User: What chemical problem does this site pose for a binder? The target is a CdiI immunity protein domain-containing protein from Agarivorans sp. Toyoura001, and the starting design is an 88-residue minibinder.

Target: MSDKLLRYFMRTYFHQDWMEEFTSATDVVRDFALNESKDTVRGLISEINVLLASETISERYLIEIGGNYSPEVDGLSASEWLEAILAQVEKSEISQNQEQ

Starting binder: MSEEEVILLYKLDVIEDLRKLFSRFGLGDVDIRIEAEEEDGDEEYTVEIEVKGMPPEQKPEIYRELRKLAHNLAQKINKLVTIEIRNV

Predicted complex (target, then binder):
Amino acid sequence: MSDKLLRYFMRTYFHQDWMEEFTSATDVVRDFALNESKDTVRGLISEINVLLASETISERYLIEIGGNYSPEVDGLSASEWLEAILAQVEKSEISQNQEQ
Amino acid sequence: MSEEEVILLYKLDVIEDLRKLFSRFGLGDVDIRIEAEEEDGDEEYTVEIEVKGMPPEQKPEIYRELRKLAHNLAQKINKLVTIEIRNV
Repeated sequence: MSDKLLRYFMRTYFHQDWMEEFTSATDVVRDFALNESKDTVRGLISEINVLLASETISERYLIEIGGNYSPEVDGLSASEWLEAILAQVEKSEISQNQEQ
Repeated sequence: MSEEEVILLYKLDVIEDLRKLFSRFGLGDVDIRIEAEEEDGDEEYTVEIEVKGMPPEQKPEIYRELRKLAHNLAQKINKLVTIEIRNV
């Protein structure tokens, strides 16, 4: 099971100064979805879907993934955070498709 | 050229690009290292950066460019690369 892109996302976007760059965890996801290549974004979606299907996601797993964001501070479980990432990526794709 | 030698050349290129990036923002007091650790039978790389005095208004652009450089390295060597910054 690959989690390379989730580790990249969490460690690189939720850096020590992330709240100076972004206003919320949702804004981090939005920035990722809009500014990374489509292959990278699709790869993250694929990793998350596999992880969610495994039903083995825990808060310990996210701690080991890394980064300076704990979903607990926003009242989210580990799986709820992963689902929130998917939802925000989909919302960002809908906005891009409305540019006509 | 061996895989190890190719990876070394890409690491040196990234370090040079990082120094140019920080120099573009007037930041010359920067220490950059790229460390490797074994994870699940593969190597993971961390770009460790120590820097003084990043202006707050420039941080978003600096971090965006850092992510681009790290991701490009990751693609070239087919390994996980992440960034850790320490303000000193």

Expert: The site's helices and loops mix many acidic side chains with a few basic ones and exposed aromatic rings. A binder has to cover the rings while offering partners to the charges it shields from water. All structures and outcomes here are computed, and none is confirmed by experiment.

User: With the start as the running best, does changing binder tyrosine 63 to glutamine and histidine 71 to tyrosine give more or less avid binding?

Expert: Far less avid binding is predicted. Binder Tyr63, on helix 2, rests against target His15 and Asp17 and hydrogen-bonds to the latter, while binder His71 only grazes target Tyr8 and Glu36. The candidate has no reliable bound arrangement. Losing Tyr63 is a plausible cause, but the two substitutions cannot be separated here.

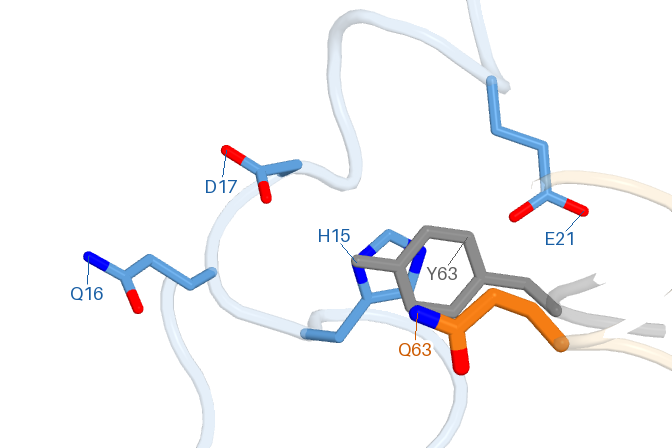
Binder tyrosine 63 to glutamine, with the old side chain gray, the new one orange, and target His15, Gln16, Asp17 and Glu21 blue. In every panel, a dashed line is a polar contact in that particular model; the discussion ignores those that don't recur across predictions.

User: Rank binder proline 60 to methionine against the running best.

Expert: The running best is predicted to bind more strongly. Binder Pro60, on helix 2, sits against target Glu21, and with methionine the binder's placement becomes uncertain. A long, flexible chain may fit poorly there.

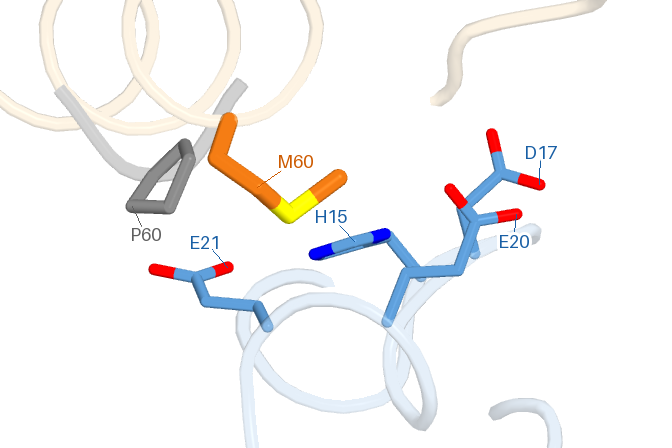
Binder proline 60 to methionine, near target His15, Asp17, Glu20 and Glu21.

User: Report the expected outcome of binder proline 60 to phenylalanine.

Expert: Binding is expected to be greatly impaired. The proline's contact with target Glu21 gives way to no dependable docking. Both larger replacements fare worse, suggesting limited room or a need for proline's backbone shape.

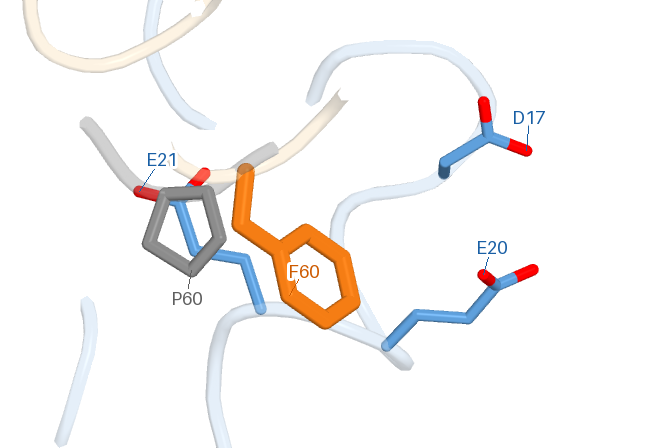
Binder proline 60 to phenylalanine, near target Asp17, Glu20 and Glu21.

User: With arginine 67 to glutamine and isoleucine 83 to leucine, does the binder become less sticky?

Expert: Yes, far less sticky in the prediction. Binder Arg67, on helix 2, lies against target Thr12 and Tyr13 and forms salt bridges with Glu21 and Asp31, which neutral glutamine cannot do. Binder Ile83, on strand 3, only brushes target Arg11 and Thr12. The lost charge is a suspect, but the substitutions come together and the new contacts are uncertain.

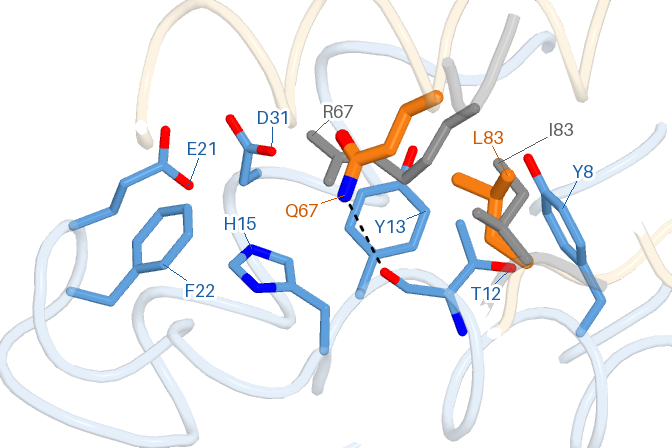
Binder arginine 67 to glutamine and isoleucine 83 to leucine, near target Thr12, Tyr13, Glu21 and Asp31.

User: Suppose the binder changes glutamate 44 to lysine and asparagine 78 to serine. What happens to binding?

Expert: Predicted binding decreases. Binder Glu44, on strand 2, forms a salt bridge with target Arg7, while binder Asn78, in a loop, has no lasting contact. No clear complex emerges. Lysine may repel the arginine, though the serine could also contribute.

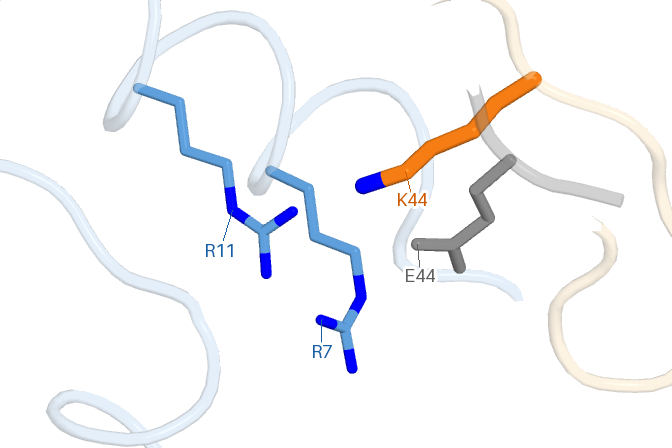
Binder glutamate 44 to lysine, near target Arg7 and Arg11.

User: Does binder tyrosine 63 to asparagine bind more or less avidly than the running best?

Expert: Far less avidly, as modelled, with no trustworthy placement. Asparagine can form hydrogen bonds, but probably lacks the reach and broad ring with which tyrosine engages target Asp17 and His15.

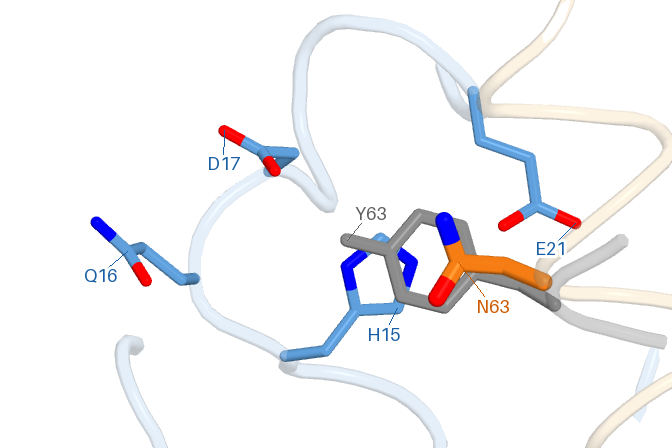
Binder tyrosine 63 to asparagine, near target His15, Gln16, Asp17 and Glu21.

User: Which binds more strongly, the running best or a candidate with binder arginine 67 to lysine and isoleucine 83 to glutamine?

Expert: The running best, by a wide predicted margin, and the candidate's contacts are unresolved. Lysine keeps the charge but lacks arginine's forked tip, which may be needed to span target Glu21 and Asp31. The polar glutamine could also unsettle the binder's strand 3.

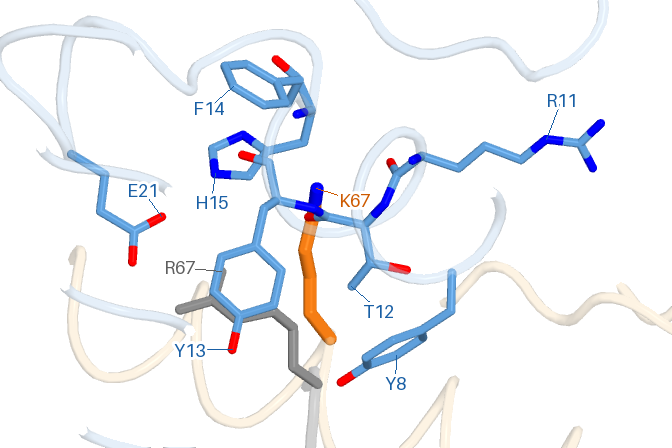
Binder arginine 67 to lysine, overlaid on the earlier design's pose, near target Thr12, Tyr13 and Glu21.

User: What outcome is expected for binder glutamate 39 to histidine?

Expert: Binding is expected to be greatly improved. Binder Glu39, on strand 1, hardly reaches target Arg7, whereas His39 hydrogen-bonds to it. A well-placed hydrogen bond seems to be worth more here than a loosely placed opposite charge. This candidate becomes the running best.

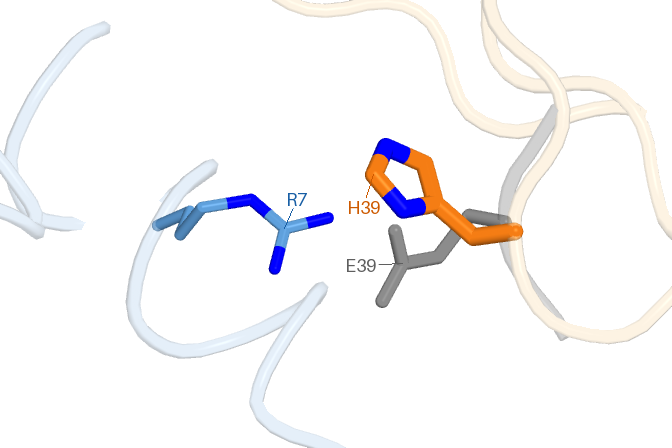
Binder glutamate 39 to histidine beside target Arg7, with the old binder overlaid on the new pose.

User: With His39 carried forward, does arginine 67 to tyrosine make the binder less sticky?

Expert: Yes, it is predicted to be much less sticky, and it finds no convincing position. A ring might cover target Thr12 and Tyr13, but it cannot replace the salt bridges to Glu21 and Asp31. This single substitution shows that binder Arg67 matters in itself.

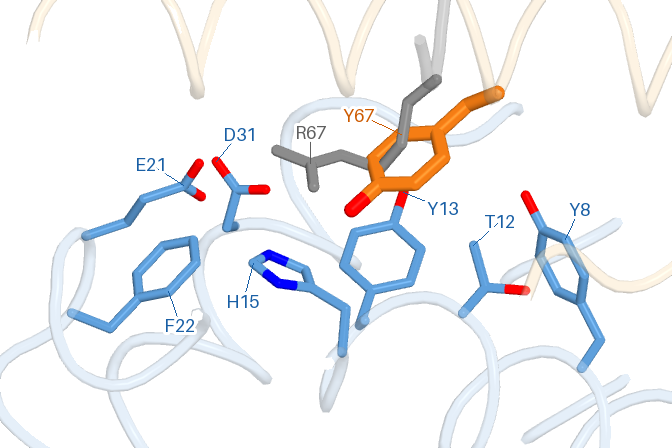
Binder arginine 67 to tyrosine, near target Thr12, Tyr13, Glu21 and Asp31.

User: What happens with binder tyrosine 63 to phenylalanine?

Expert: Computed binding decreases sharply. The ring still meets target His15 and now leans on Glu21, but without the hydroxyl, both the hydrogen bond and the packing with Asp17 disappear. Binder Ile83 also stops packing against target Thr12, and binder Asn87 loses a backbone hydrogen bond to target Gln16. The hydroxyl therefore seems to help align the wider interface.

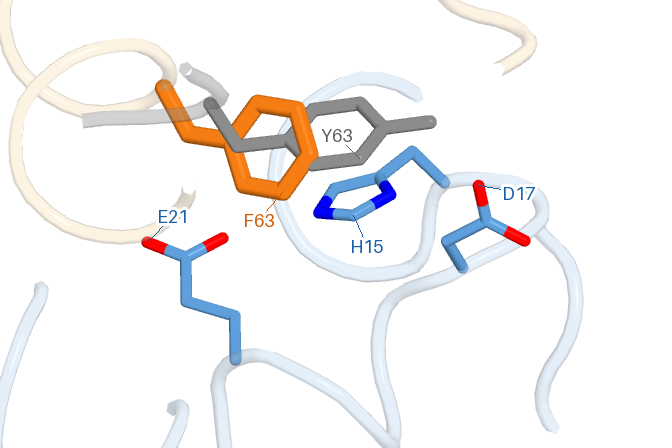
Binder tyrosine 63 to phenylalanine, near target His15, Asp17 and Glu21.

User: Is binding more or less avid with binder proline 56 to lysine?

Expert: Less avid, by prediction. At this spot on helix 2, either residue only skims target Glu20, so the new charge earns no salt bridge. Elsewhere, binder His39 gains a hydrogen bond to target Asp3 while binder Ile83 loses its packing against target Thr12, possibly a poor trade.

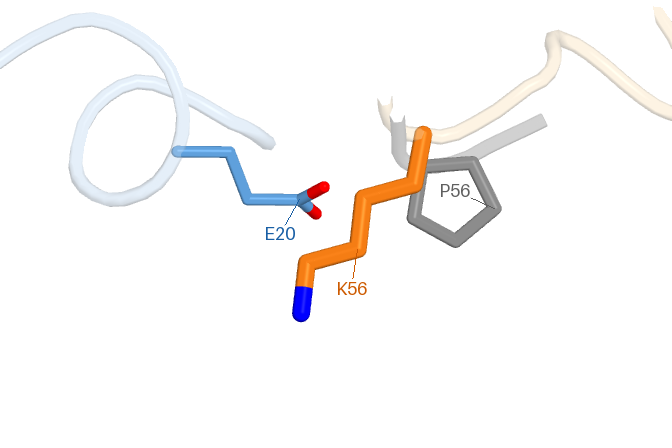
Binder proline 56 to lysine, near target Glu20.

User: Rank binder proline 56 to lysine plus asparagine 87 to arginine against the running best.

Expert: The running best is modelled as stronger. Binder Lys56 again scarcely meets target Glu20. On strand 3, binder Asn87 has a backbone hydrogen bond to target Gln16 and a hydrogen bond to Asp17, and arginine exchanges these for a salt bridge with Asp17. Binder Ile85 gains a backbone bond to target Gln16, but binder Ile83 loses one to target Thr12. The salt bridge apparently does not offset the other changes.

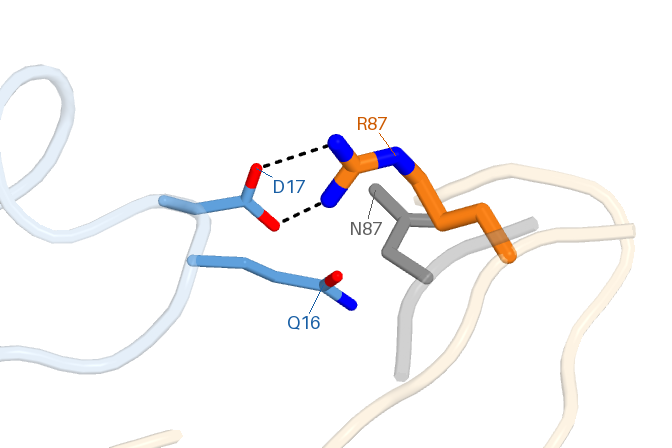
Binder asparagine 87 to arginine, near target Gln16 and Asp17.

User: Report the expected outcome of binder arginine 64 to asparagine with arginine 67 to methionine.

Expert: Severely impaired binding is expected, without a well-defined complex. In the running best, binder Arg64 on helix 2 has only a glancing contact with target Glu21. Methionine's inability to replace the salt bridges of binder Arg67 is the likelier cause, though neither substitution is isolated.

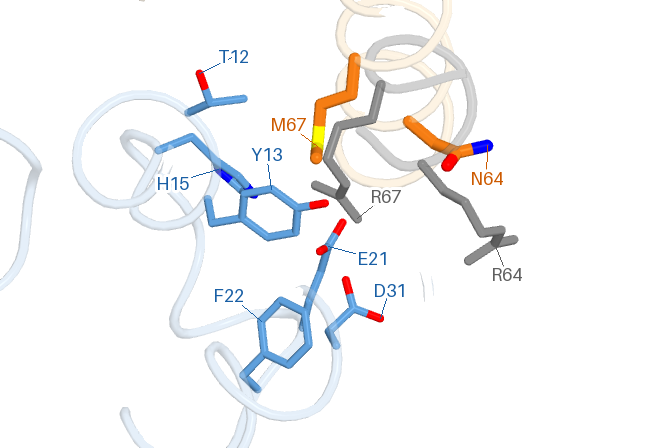
Binder arginine 67 to methionine and arginine 64 to asparagine, near target Thr12, Tyr13, Glu21 and Asp31.

User: Do histidine 39 to glutamate and threonine 82 to aspartate make the binder less sticky?

Expert: Yes, far less sticky as computed, and its docking is uncertain. Binder Thr82, on strand 3, lightly touches target Tyr8, Arg11 and Thr12. Undoing binder His39, with its hydrogen bond to target Arg7, could explain the drop by itself, so the aspartate's effect is unknown.

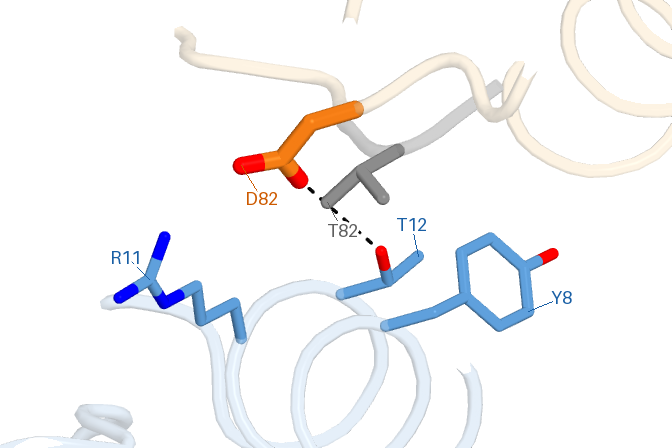
Binder threonine 82 to aspartate, near target Tyr8, Arg11 and Thr12.

User: Suppose binder proline 56 to lysine comes with isoleucine 85 to valine. What happens?

Expert: Predicted binding increases, and both substitutions enter the running best. Binder Lys56 now settles against target Glu20, which the proline only grazes. Binder Val85, on strand 3, touches target Gln16 as faintly as isoleucine does. Since the lysine alone fares worse, the smaller valine seems to help in this pairing, though its contacts do not explain how.

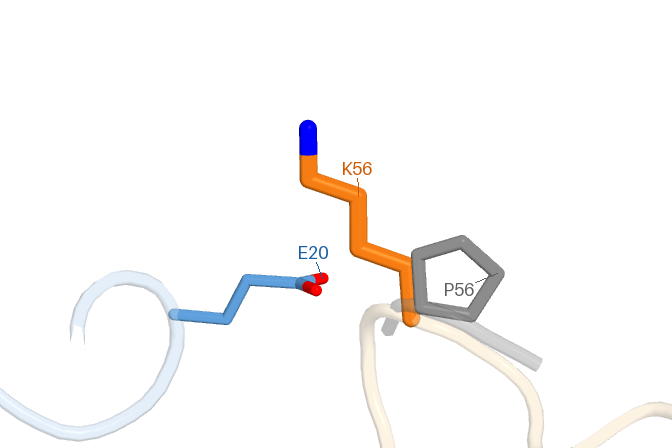
Binder proline 56 to lysine, beside target Glu20.

User: From there, does binder leucine 80 to methionine bind more or less avidly?

Expert: Less avidly, in the prediction. Either residue in this loop nestles against target Lys4, Leu5 and Tyr8, but binder His71 loses its hydrogen bonds to target Tyr8 and Glu36. The unbranched chain may subtly shift the fit around that shared tyrosine.

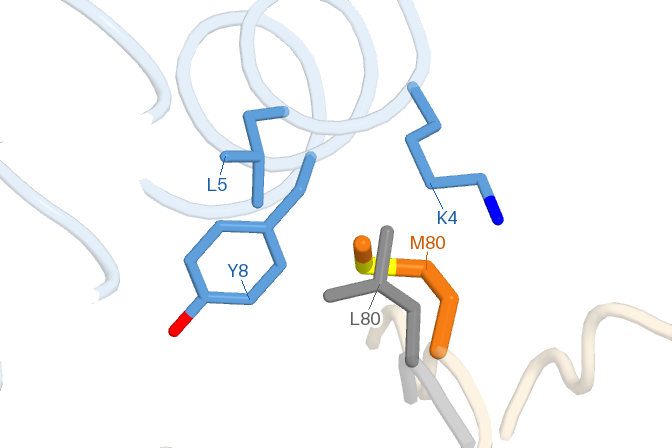
Binder leucine 80 to methionine, near target Lys4, Leu5 and Tyr8.

User: Rank binder histidine 71 to arginine plus isoleucine 83 to leucine against the running best.

Expert: The candidate is predicted to be stronger and becomes the running best. Binder His71 hydrogen-bonds to target Tyr8 and Glu36. Arginine instead hydrogen-bonds to target Tyr13 and forms a salt bridge with Glu36, still lying against it. Binder Leu83 keeps isoleucine's packing and backbone bond with target Thr12, while binder Asp42 loses a salt bridge to target Lys4. The new charge pair plausibly helps, but neither substitution can take sole credit.

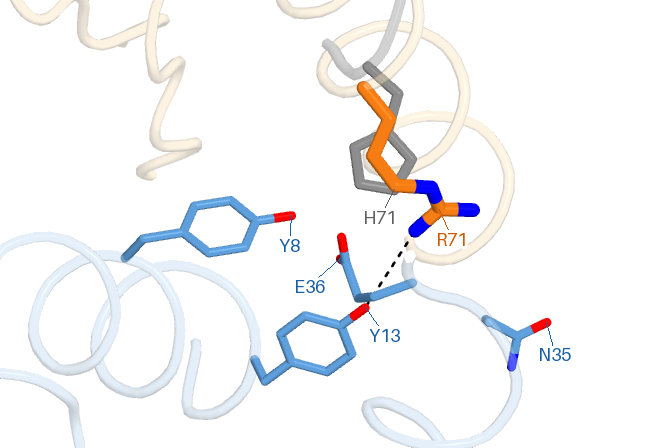
Binder histidine 71 to arginine, near target Tyr8, Tyr13, Asn35 and Glu36.

User: What outcome is expected for binder threonine 82 to isoleucine?

Expert: Binding is expected to be comparable, and threonine stays. Both branched side chains rest against target Tyr8 and Arg11, suggesting that the hydroxyl is dispensable and extra hydrophobic bulk adds little.

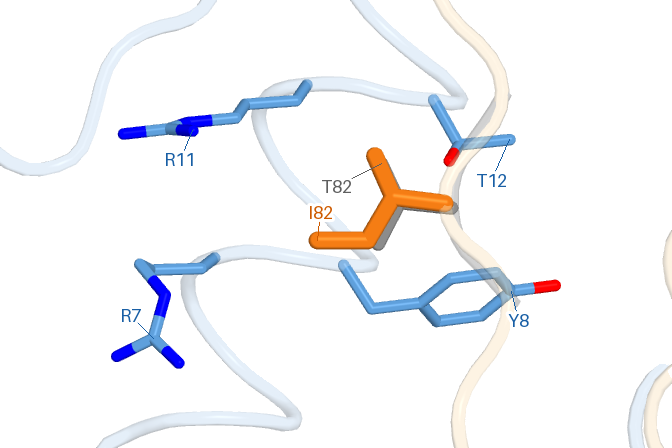
Binder threonine 82 to isoleucine, near target Arg7, Tyr8, Arg11 and Thr12.

User: Which design is best overall?

Expert: It is the binder with glutamate 39 to histidine, proline 56 to lysine, histidine 71 to arginine, isoleucine 83 to leucine and isoleucine 85 to valine. Its interface is confidently modelled, and its predicted binding is far better than the start's.

Final binder: MSEEEVILLYKLDVIEDLRKLFSRFGLGDVDIRIEAEEHDGDEEYTVEIEVKGMPKEQKPEIYRELRKLARNLAQKINKLVTLEVRNV

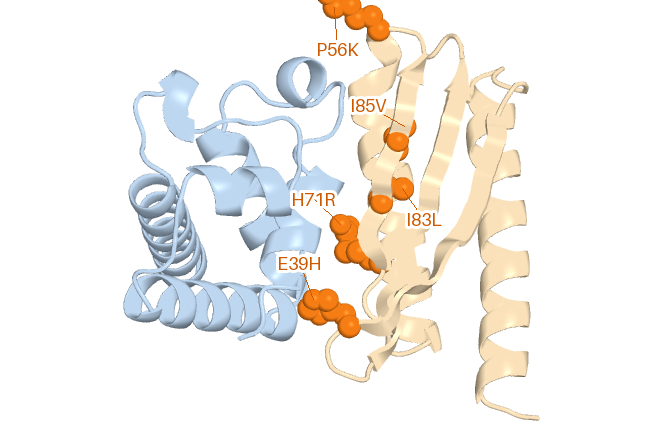
The whole final complex, with the target pale blue, the binder pale orange, and side chains that differ from the start as orange spheres.

User: What does this target want from a binder?

Expert: The predictions favor a helix that meets the target's acids with long, well-placed side chains. The clearest preferences are binder Tyr63, offering a ring to target His15 and a hydroxyl to Asp17, and binder Arg67, spanning target Glu21 and Asp31. Around them, compact binder Pro60 fits against target Glu21, binder Lys59 pairs with target Asp17 and Glu20, and binder Arg71 pairs with target Glu36.

Beyond the helix, the favored design gives target Arg7 two partners, binder His39 and Glu44, and pairs target Arg11 with binder Glu84. Branched binder residues at 80 and 82 cover target Tyr8, while binder Leu83 and Asn87 make backbone hydrogen bonds to target Thr12 and Gln16.

On the binder, the predictions disfavor bulk at 60, replacing Tyr63 or Arg67, and methionine at 80. They also caution against adding a charge simply because its opposite is nearby, since binder Lys56 is favored only alongside Val85.